# Substitutions in a nanobody modelled against the copper chaperone CopZ

Target, CopZ from Eubacteriales (possibly a single domain of the protein): MVEAKNSVSMSTRVGGLSDEGGKKEIEHNLMQVDGVQDVQVSLDEKKVTVNFDQTVISNDYILRTLNSLGYSPYIEY

Starting nanobody (VHH): QLQLVESGGGLVQAGGSMRLSCAASRNVDYDGMGWHRQAPGKQRELVAKIFYGVFVYADSVKGRFTISRDNTKNTVYLQMNSLKVEDTAVYYCAATLSSTDETYWGQGTQVTVSS

Modelled complex:
């Protein structure tokens, strides 16, 4: 069987990410979301990468979750 | 009405590279742009999409394919590296307008990866 084509990787830069505390907050909160498979946060790039099952959760939900935590993906710097 | 025209497809050997282009008939700077593909007997699946600074890739192509766009040419690209036979499909450009949430599709371009 071909591996599940349902898994996708989303990456975005976020505002508000400045220290290890923010990184851990993002990792912890997103890993609790059903459908999220992995979360990687780069402080240097201010970037969040999420692997998830798109039949369970949408990229829109993940983006809204980041925004509600204070790490908006819609703000350019 | 928005028109999308794909180009760049063709035959390539496994391990090779290919770049697809999708030209939009008008400005799409603020719209979601992406690529989907459909292999024979399979459902169309997302390959990659880009909107603003957000990138989404299917796990099967992450690290091998790169989506980008050139706003001065109203064009989105898909750079495909380390191609595998299972990448063989018709590749469709898609645009989802931020104003209406309507999705427009190109005609498709065949990519065939041979061993």
């Amino acid at each position: 069987m071909v591996e599940a084509k349902n898994s996708v990787s989303m990456s975005t830069r976020v505002g508000g990410l400045s220290d290890e505390g923010g990184k851990k907050e993002i990792e912890h909160n997103l890993m609790q979301v059903d459908g999220v498979q992995d979360v990687q946060v780069s402080l240097d790039e201010k970037k969040v990468t999420v692997n998830f099952d798109q039949t369970v959760i949408s990229n829109d939900y993940i983006l809204r979750t980041l925004n509600s935590l204070g790490y908006s993906p819609y703000i350019e710097y | 009405q928005l028109q999308l025209v794909e180009s760049g497809g063709g035959l390539v050997q496994a391990g090779g590279s290919m770049r697809l282009s999708c030209a939009a008939s008008r400005n799409v700077d603020y719209d979601g742009m992406g690529w989907h593909r459909q292999a024979p007997g399979k459902q169309r699946e997302l390959v990659a999409k880009i909107f603003y600074g957000v990138f989404v890739y299917a796990d099967s192509v992450k690290g091998r394919f790169t989506i980008s766009r050139d706003n001065t040419k109203n064009t989105v690209y898909l750079q495909m590296n380390s191609l595998k036979v299972e990448d063989t499909a018709v590749y469709y450009c898609a645009a989802t307008l931020s104003s209406t949430d309507e999705t427009y599709w190109g005609q498709g371009t065949q990519v065939t990866v041979s061993s």

In the starting model, the nanobody's CDR2 lay along a strand of CopZ. Binder Phe55, Tyr57 and framework residue Asp59 formed backbone hydrogen bonds with target Ser11, Ser9 and Ser7, respectively, and nearby side chains reached the target's helical residues Asn59 and Leu63.

All structures and binding effects described here were predicted; none were measured. Each candidate was compared with the parent, meaning the best design at that point. Numbering is sequential along each chain and follows no antibody scheme.

## CDR2 against the target strand and helix

The first candidate combined p.Gly53Leu and p.Phe55Ser. Binder Gly53 had grazed target Ser11, Thr12, Arg13 and Glu76, while Phe55 had paired with the Ser11 backbone. Together, the substitutions were predicted to impair binding, and the parent was kept. No reliable pose emerged. Leucine may have crowded the target, or serine may have supported the strand less well, but their effects could not be separated.

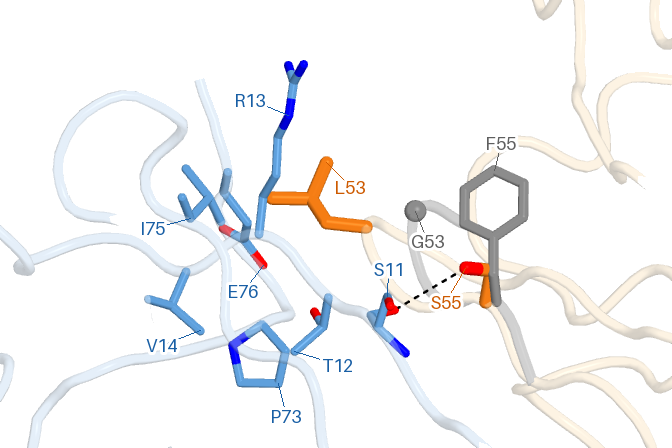
Substitutions p.Gly53Leu and p.Phe55Ser, with old side chains in gray, new ones in orange and target residues, including Ser11, Thr12, Arg13 and Glu76, in blue. Each close-up shows one of several predicted models, with close polar atoms joined by dashes; the text goes by what most predictions agree on, which may be fewer bonds.

Next, p.Lys49Ser was paired with p.Phe55Tyr. Binder Lys49 had hydrogen-bonded to target Asn59, and Phe55 had made its backbone bond to Ser11. This combination was expected to hurt and was dropped. The complex could not be modelled with confidence. Serine was probably too short to reach Asn59, although the tyrosine may also have contributed.

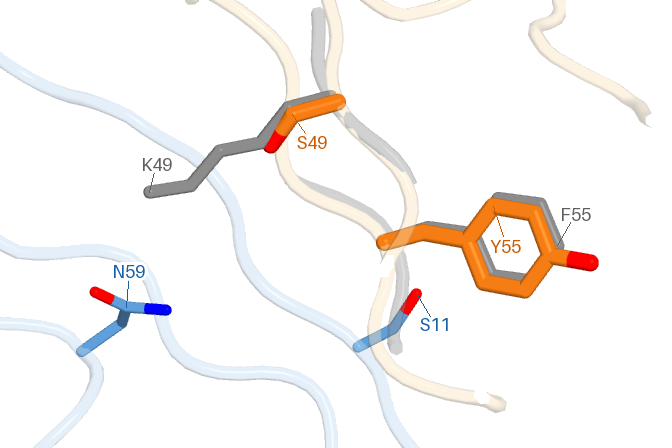
Substitutions p.Lys49Ser and p.Phe55Tyr beside target Ser11 and Asn59.

Substitution p.Phe51His replaced a CDR2 ring that had rested against target Leu63. It was predicted to be neutral, so the parent stayed. His51 made no steady target contact, while binder Val56 gained packing against target Asn59. The contact with Leu63 thus appeared dispensable at this position.

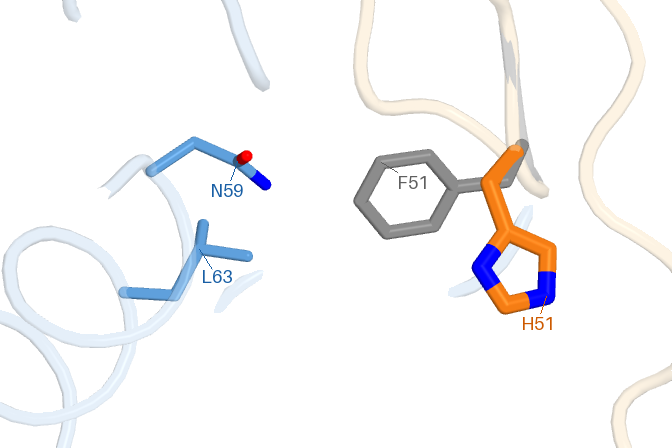
Substitution p.Phe51His near target Asn59 and Leu63.

With p.Phe51Ala, the same ring against Leu63 was cut back to a methyl group. Binding was predicted to weaken, and alanine was not retained. The model gave no dependable pose. Since histidine had been tolerated without touching Leu63, the likelier problem was a loss of bulk that supported the shape of CDR2.

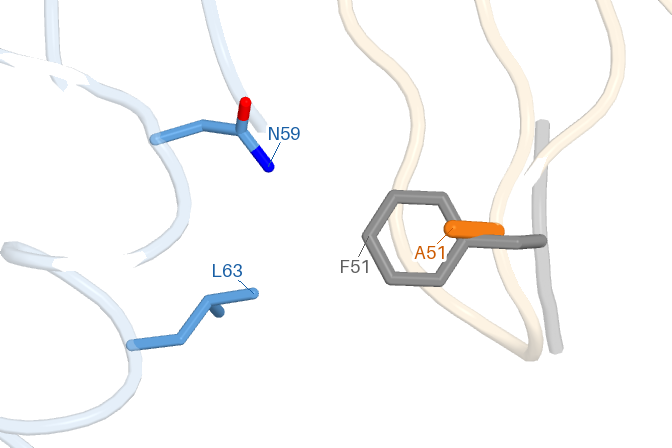
Substitution p.Phe51Ala near target Asn59 and Leu63.

Another candidate carried p.Val54Lys and p.Tyr57Gln. Binder Val54 had nestled among target Met10, Thr12 and Leu63, and Tyr57 had paired with the Ser9 backbone. The pair was predicted to be deleterious and was set aside. Its binding geometry remained uncertain. A charge in a largely nonpolar patch and the loss of an aromatic strand residue were both plausible causes.

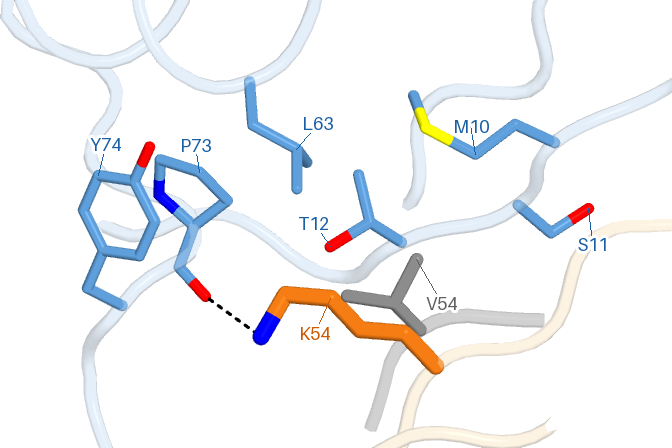
Substitution p.Val54Lys among target residues including Met10, Thr12 and Leu63.

Binder Tyr57, whose only steady contact had been its backbone bond to target Ser9, was then changed alone by p.Tyr57Trp. This was predicted to strengthen binding, and the candidate became the parent. Trp57 kept the bond and also packed against target Ser9, Met10, Ser11 and Thr49. Binder Val56 gained contact with target Asn59 and binder Asp59 hydrogen-bonded to Ser9, whereas binder Lys62 lost its bond and packing with that serine. The larger indole ring probably covered enough of the sheet to outweigh this loss.

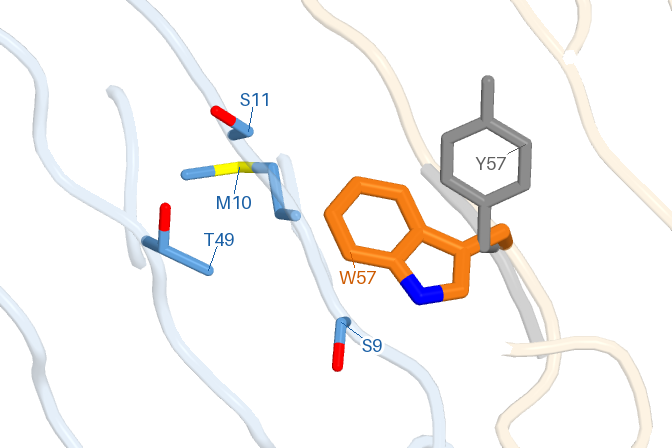
Substitution p.Tyr57Trp with target Ser9, Met10, Ser11 and Thr49.

## CDR1 and CDR2 near the target's C-terminal end

Substitution p.Phe51His returned alongside p.Tyr52Gly. Binder Phe51 had leaned on target Leu63, while Tyr52 had lacked a steady target contact. The combination was predicted to be advantageous, and both substitutions were carried forward. His51 now brushed target Tyr77, Gly52 lightly touched Ile75, Glu76 and Tyr77, and binder Tyr30 in CDR1 gained packing against Tyr77. Removing the side chain at position 52 may have made room for this end of the target. Histidine alone had been neutral in an earlier parent, but glycine was never tested alone, so the gain could be assigned only to the pair.

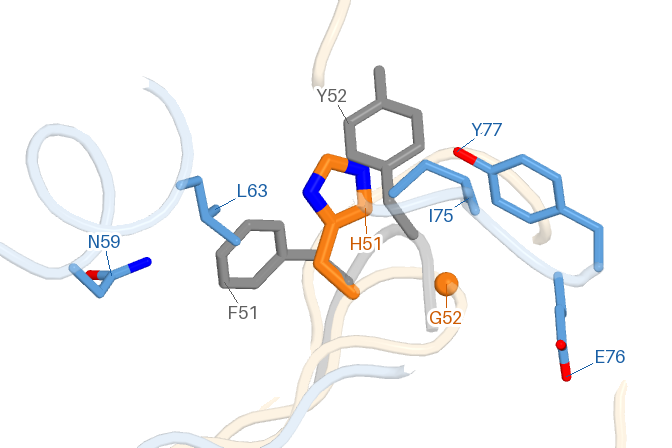
Substitutions p.Phe51His and p.Tyr52Gly with target Asn59, Leu63, Ile75, Glu76 and Tyr77.

In CDR1, p.Tyr30Gln replaced the ring that had just come to rest on target Tyr77. The change was predicted to be tolerated without benefit and was not adopted. Gln30 also packed against Tyr77, suggesting that this contact did not require an aromatic side chain.

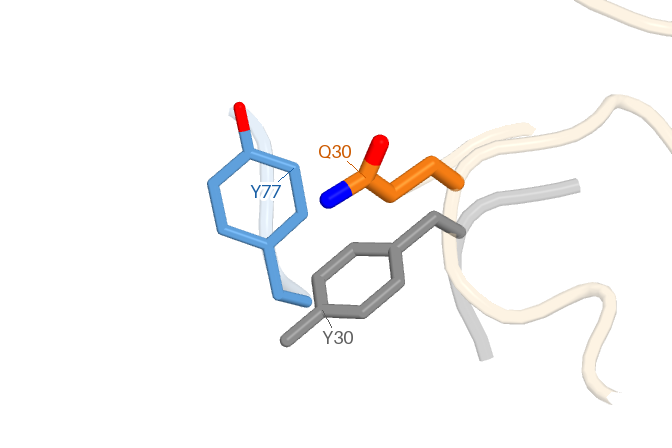
Substitution p.Tyr30Gln beside target Tyr77.

Substitution p.Gly32Thr altered a CDR1 residue with no steady target contact. It was expected to help, and Thr32 entered the parent. The threonine made no steady target contact either, so its own contacts did not explain the gain. It may have stiffened the loop or supported neighboring side chains.

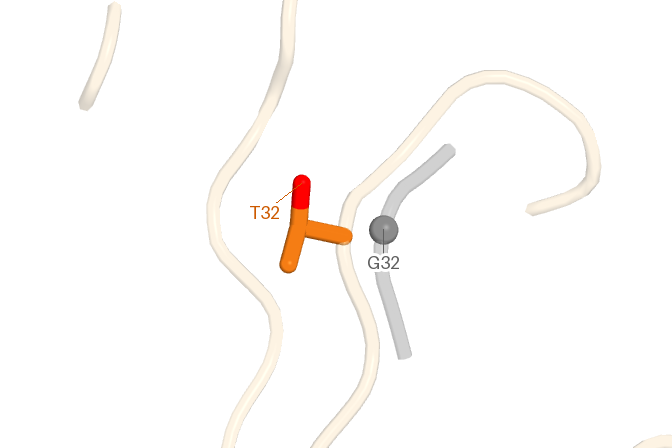
Substitution p.Gly32Thr, with no target residue close enough to be drawn.

In this parent, binder His51 hydrogen-bonded to target Tyr77 and packed against it. Its replacement, p.His51Tyr, was predicted to be severely damaging, and histidine stayed. Tyr51 lacked the hydrogen bond and only skimmed target Ile75 and Tyr77. Although phenylalanine had served in earlier parents, the arrangement around Tyr77 now seemed to suit the size and bonding geometry of histidine much better than those of the longer tyrosine.

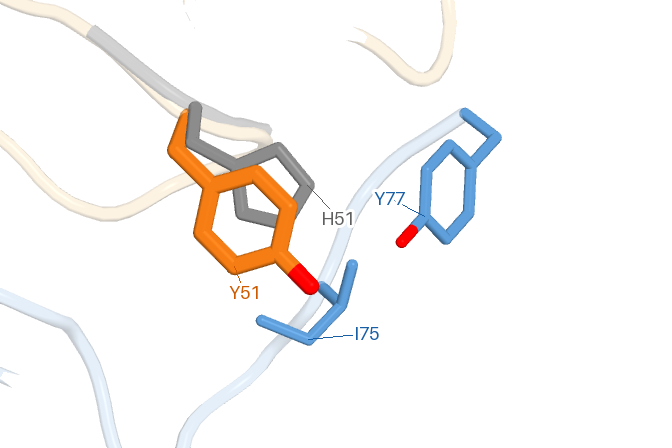
Substitution p.His51Tyr beside target Ile75 and Tyr77.

Substitution p.Gly53Ala added a methyl group where the binder had lightly touched target Ser11, Thr12, Arg13, Tyr74 and Glu76. It was predicted to weaken binding and was discarded. Ala53 kept these glancing contacts except the one with Tyr74, a difference that explained little. The position may have needed glycine's small size or backbone freedom, which would also fit the earlier leucine-containing candidate.

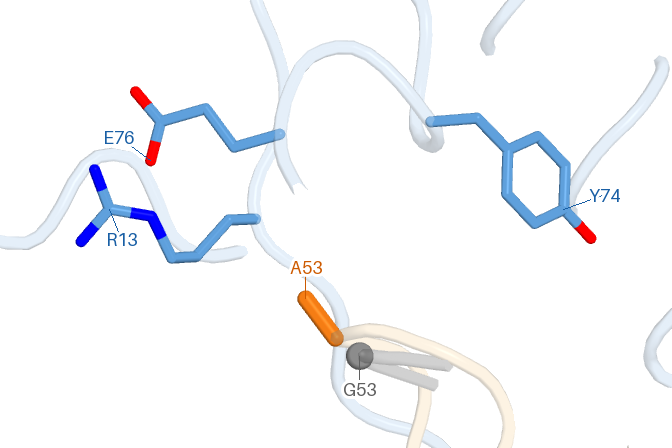
Substitution p.Gly53Ala near target Arg13, Tyr74 and Glu76.

## The paired strand and the interface rim

The reversion p.Trp57Tyr removed the indole that had lain across target Ser9, Met10, Ser11 and Thr49. It was predicted to impair binding, so tryptophan remained. Tyr57 preserved only the backbone bond to Ser9, and binder Lys62 regained its hydrogen bond and packing there. This supported the inference that tryptophan's packing was worth more than the lysine's contacts.

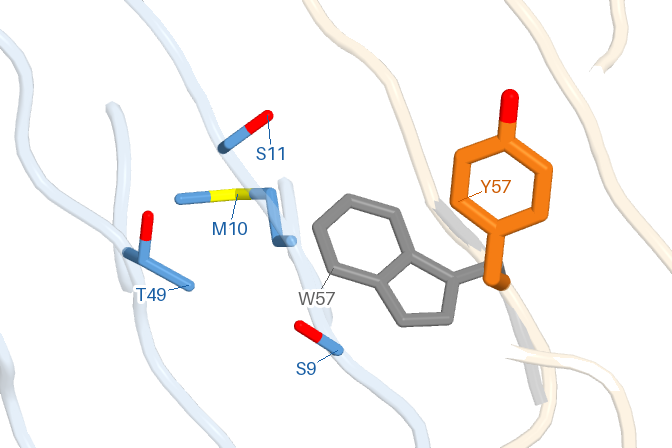
Substitution p.Trp57Tyr with target Ser9, Met10, Ser11 and Thr49.

One candidate joined p.Asp29Leu in CDR1 with p.Val54His in CDR2. Binder Asp29 had grazed target Tyr77, and Val54 had packed against Met10, Thr12 and Leu63. The pair was predicted to be strongly deleterious and was rejected. Leu29 packed against Tyr77. His54 still contacted Thr12 and Leu63 and added hydrogen bonds to Thr12 and the target's Tyr74 backbone, but it lost Met10. Those bonds may not have repaid the cost of burying a larger, polar ring, although this candidate isolated neither substitution.

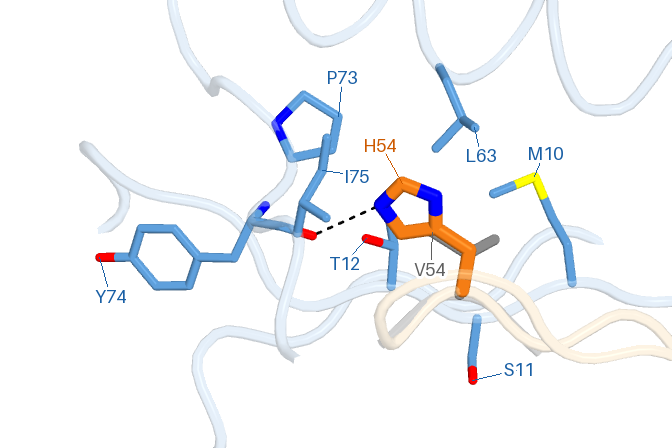
Substitution p.Val54His among target residues including Met10, Thr12, Leu63 and Tyr74.

Binder Asp29, at the fringe of target Tyr77, was then changed alone by p.Asp29Ile. The predicted effect was neutral, and the parent was kept. Ile29 packed against Tyr77, so added nonpolar contact there brought no evident benefit. Because isoleucine resembles leucine, this pointed indirectly to His54 as the main liability in the preceding candidate.

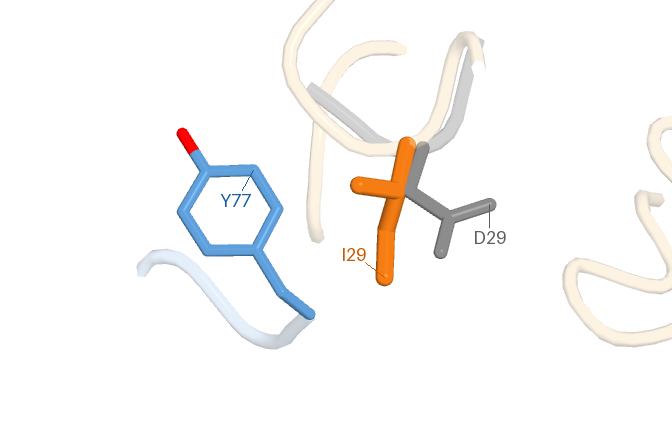
Substitution p.Asp29Ile beside target Tyr77.

In CDR3, p.Asp101Gly removed an acidic side chain that had no steady contact with CopZ. It was expected to make little difference and was not taken up. Gly101 likewise made no lasting contact, consistent with a position outside the interface.

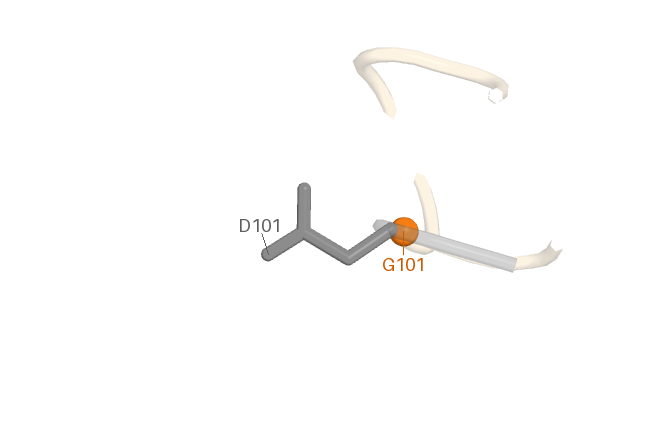
Substitution p.Asp101Gly, with no target residue near enough to be shown.

Substitution p.Ala58Glu fell between binder Trp57 and Asp59, where alanine had just brushed target Ser7 and Val8. It was predicted to weaken binding greatly, and alanine was retained. Glu58 touched the same residues just as lightly, so the contacts did not account for the loss. A long, charged side chain may have been hard to accommodate beside Val8 and the paired backbones.

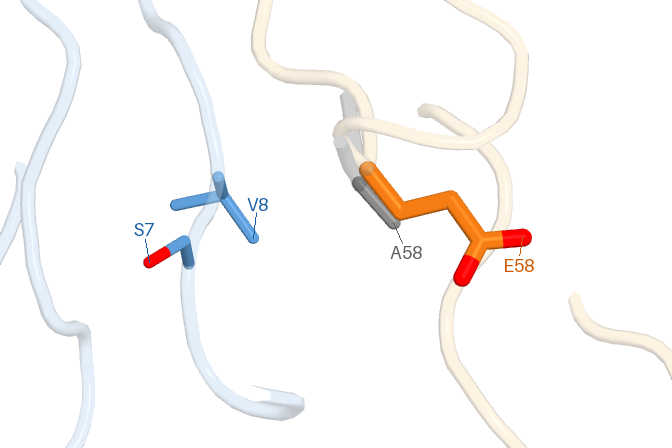
Substitution p.Ala58Glu beside target Ser7 and Val8.

## The interface as a whole

The best design carried p.Gly32Thr, p.Phe51His, p.Tyr52Gly and p.Tyr57Trp. It was predicted to bind far better than the starting nanobody, and its interface was modelled with moderate confidence.

Best design: QLQLVESGGGLVQAGGSMRLSCAASRNVDYDTMGWHRQAPGKQRELVAKIHGGVFVWADSVKGRFTISRDNTKNTVYLQMNSLKVEDTAVYYCAATLSSTDETYWGQGTQVTVSS

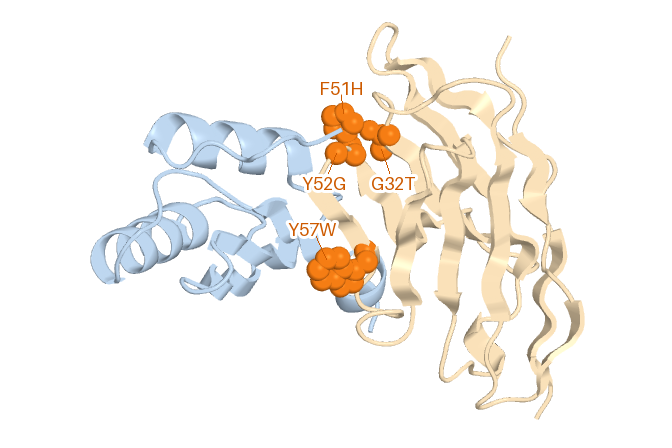
The whole final complex, with CopZ in pale blue, the nanobody in pale orange and the side chains that differ from the start as orange spheres.

The predictions favored a binder whose backbone paired with target Ser11, Ser9 and Ser7 through positions 55, 57 and 59, with a broad tryptophan ring at 57 covering the sheet. Compact nonpolar valines at binder positions 54 and 56 met the patch around target Met10, while binder Lys49 and Asp59 hydrogen-bonded to target Asn59 and Asn51, respectively, though none of these residues was varied alone. Near target Tyr77, the preferred binder combined histidine at 51 with glycine at 52 and accepted tyrosine or glutamine at 30. Threonine was favored over glycine at 32 despite making no steady target contact.

The predictions most clearly disfavored tyrosine at binder position 51 and glutamate at 58, and they also argued against alanine at 51 or 53. Evidence from paired substitutions suggested, less firmly, avoiding large polar or charged residues at 54, even where they added hydrogen bonds.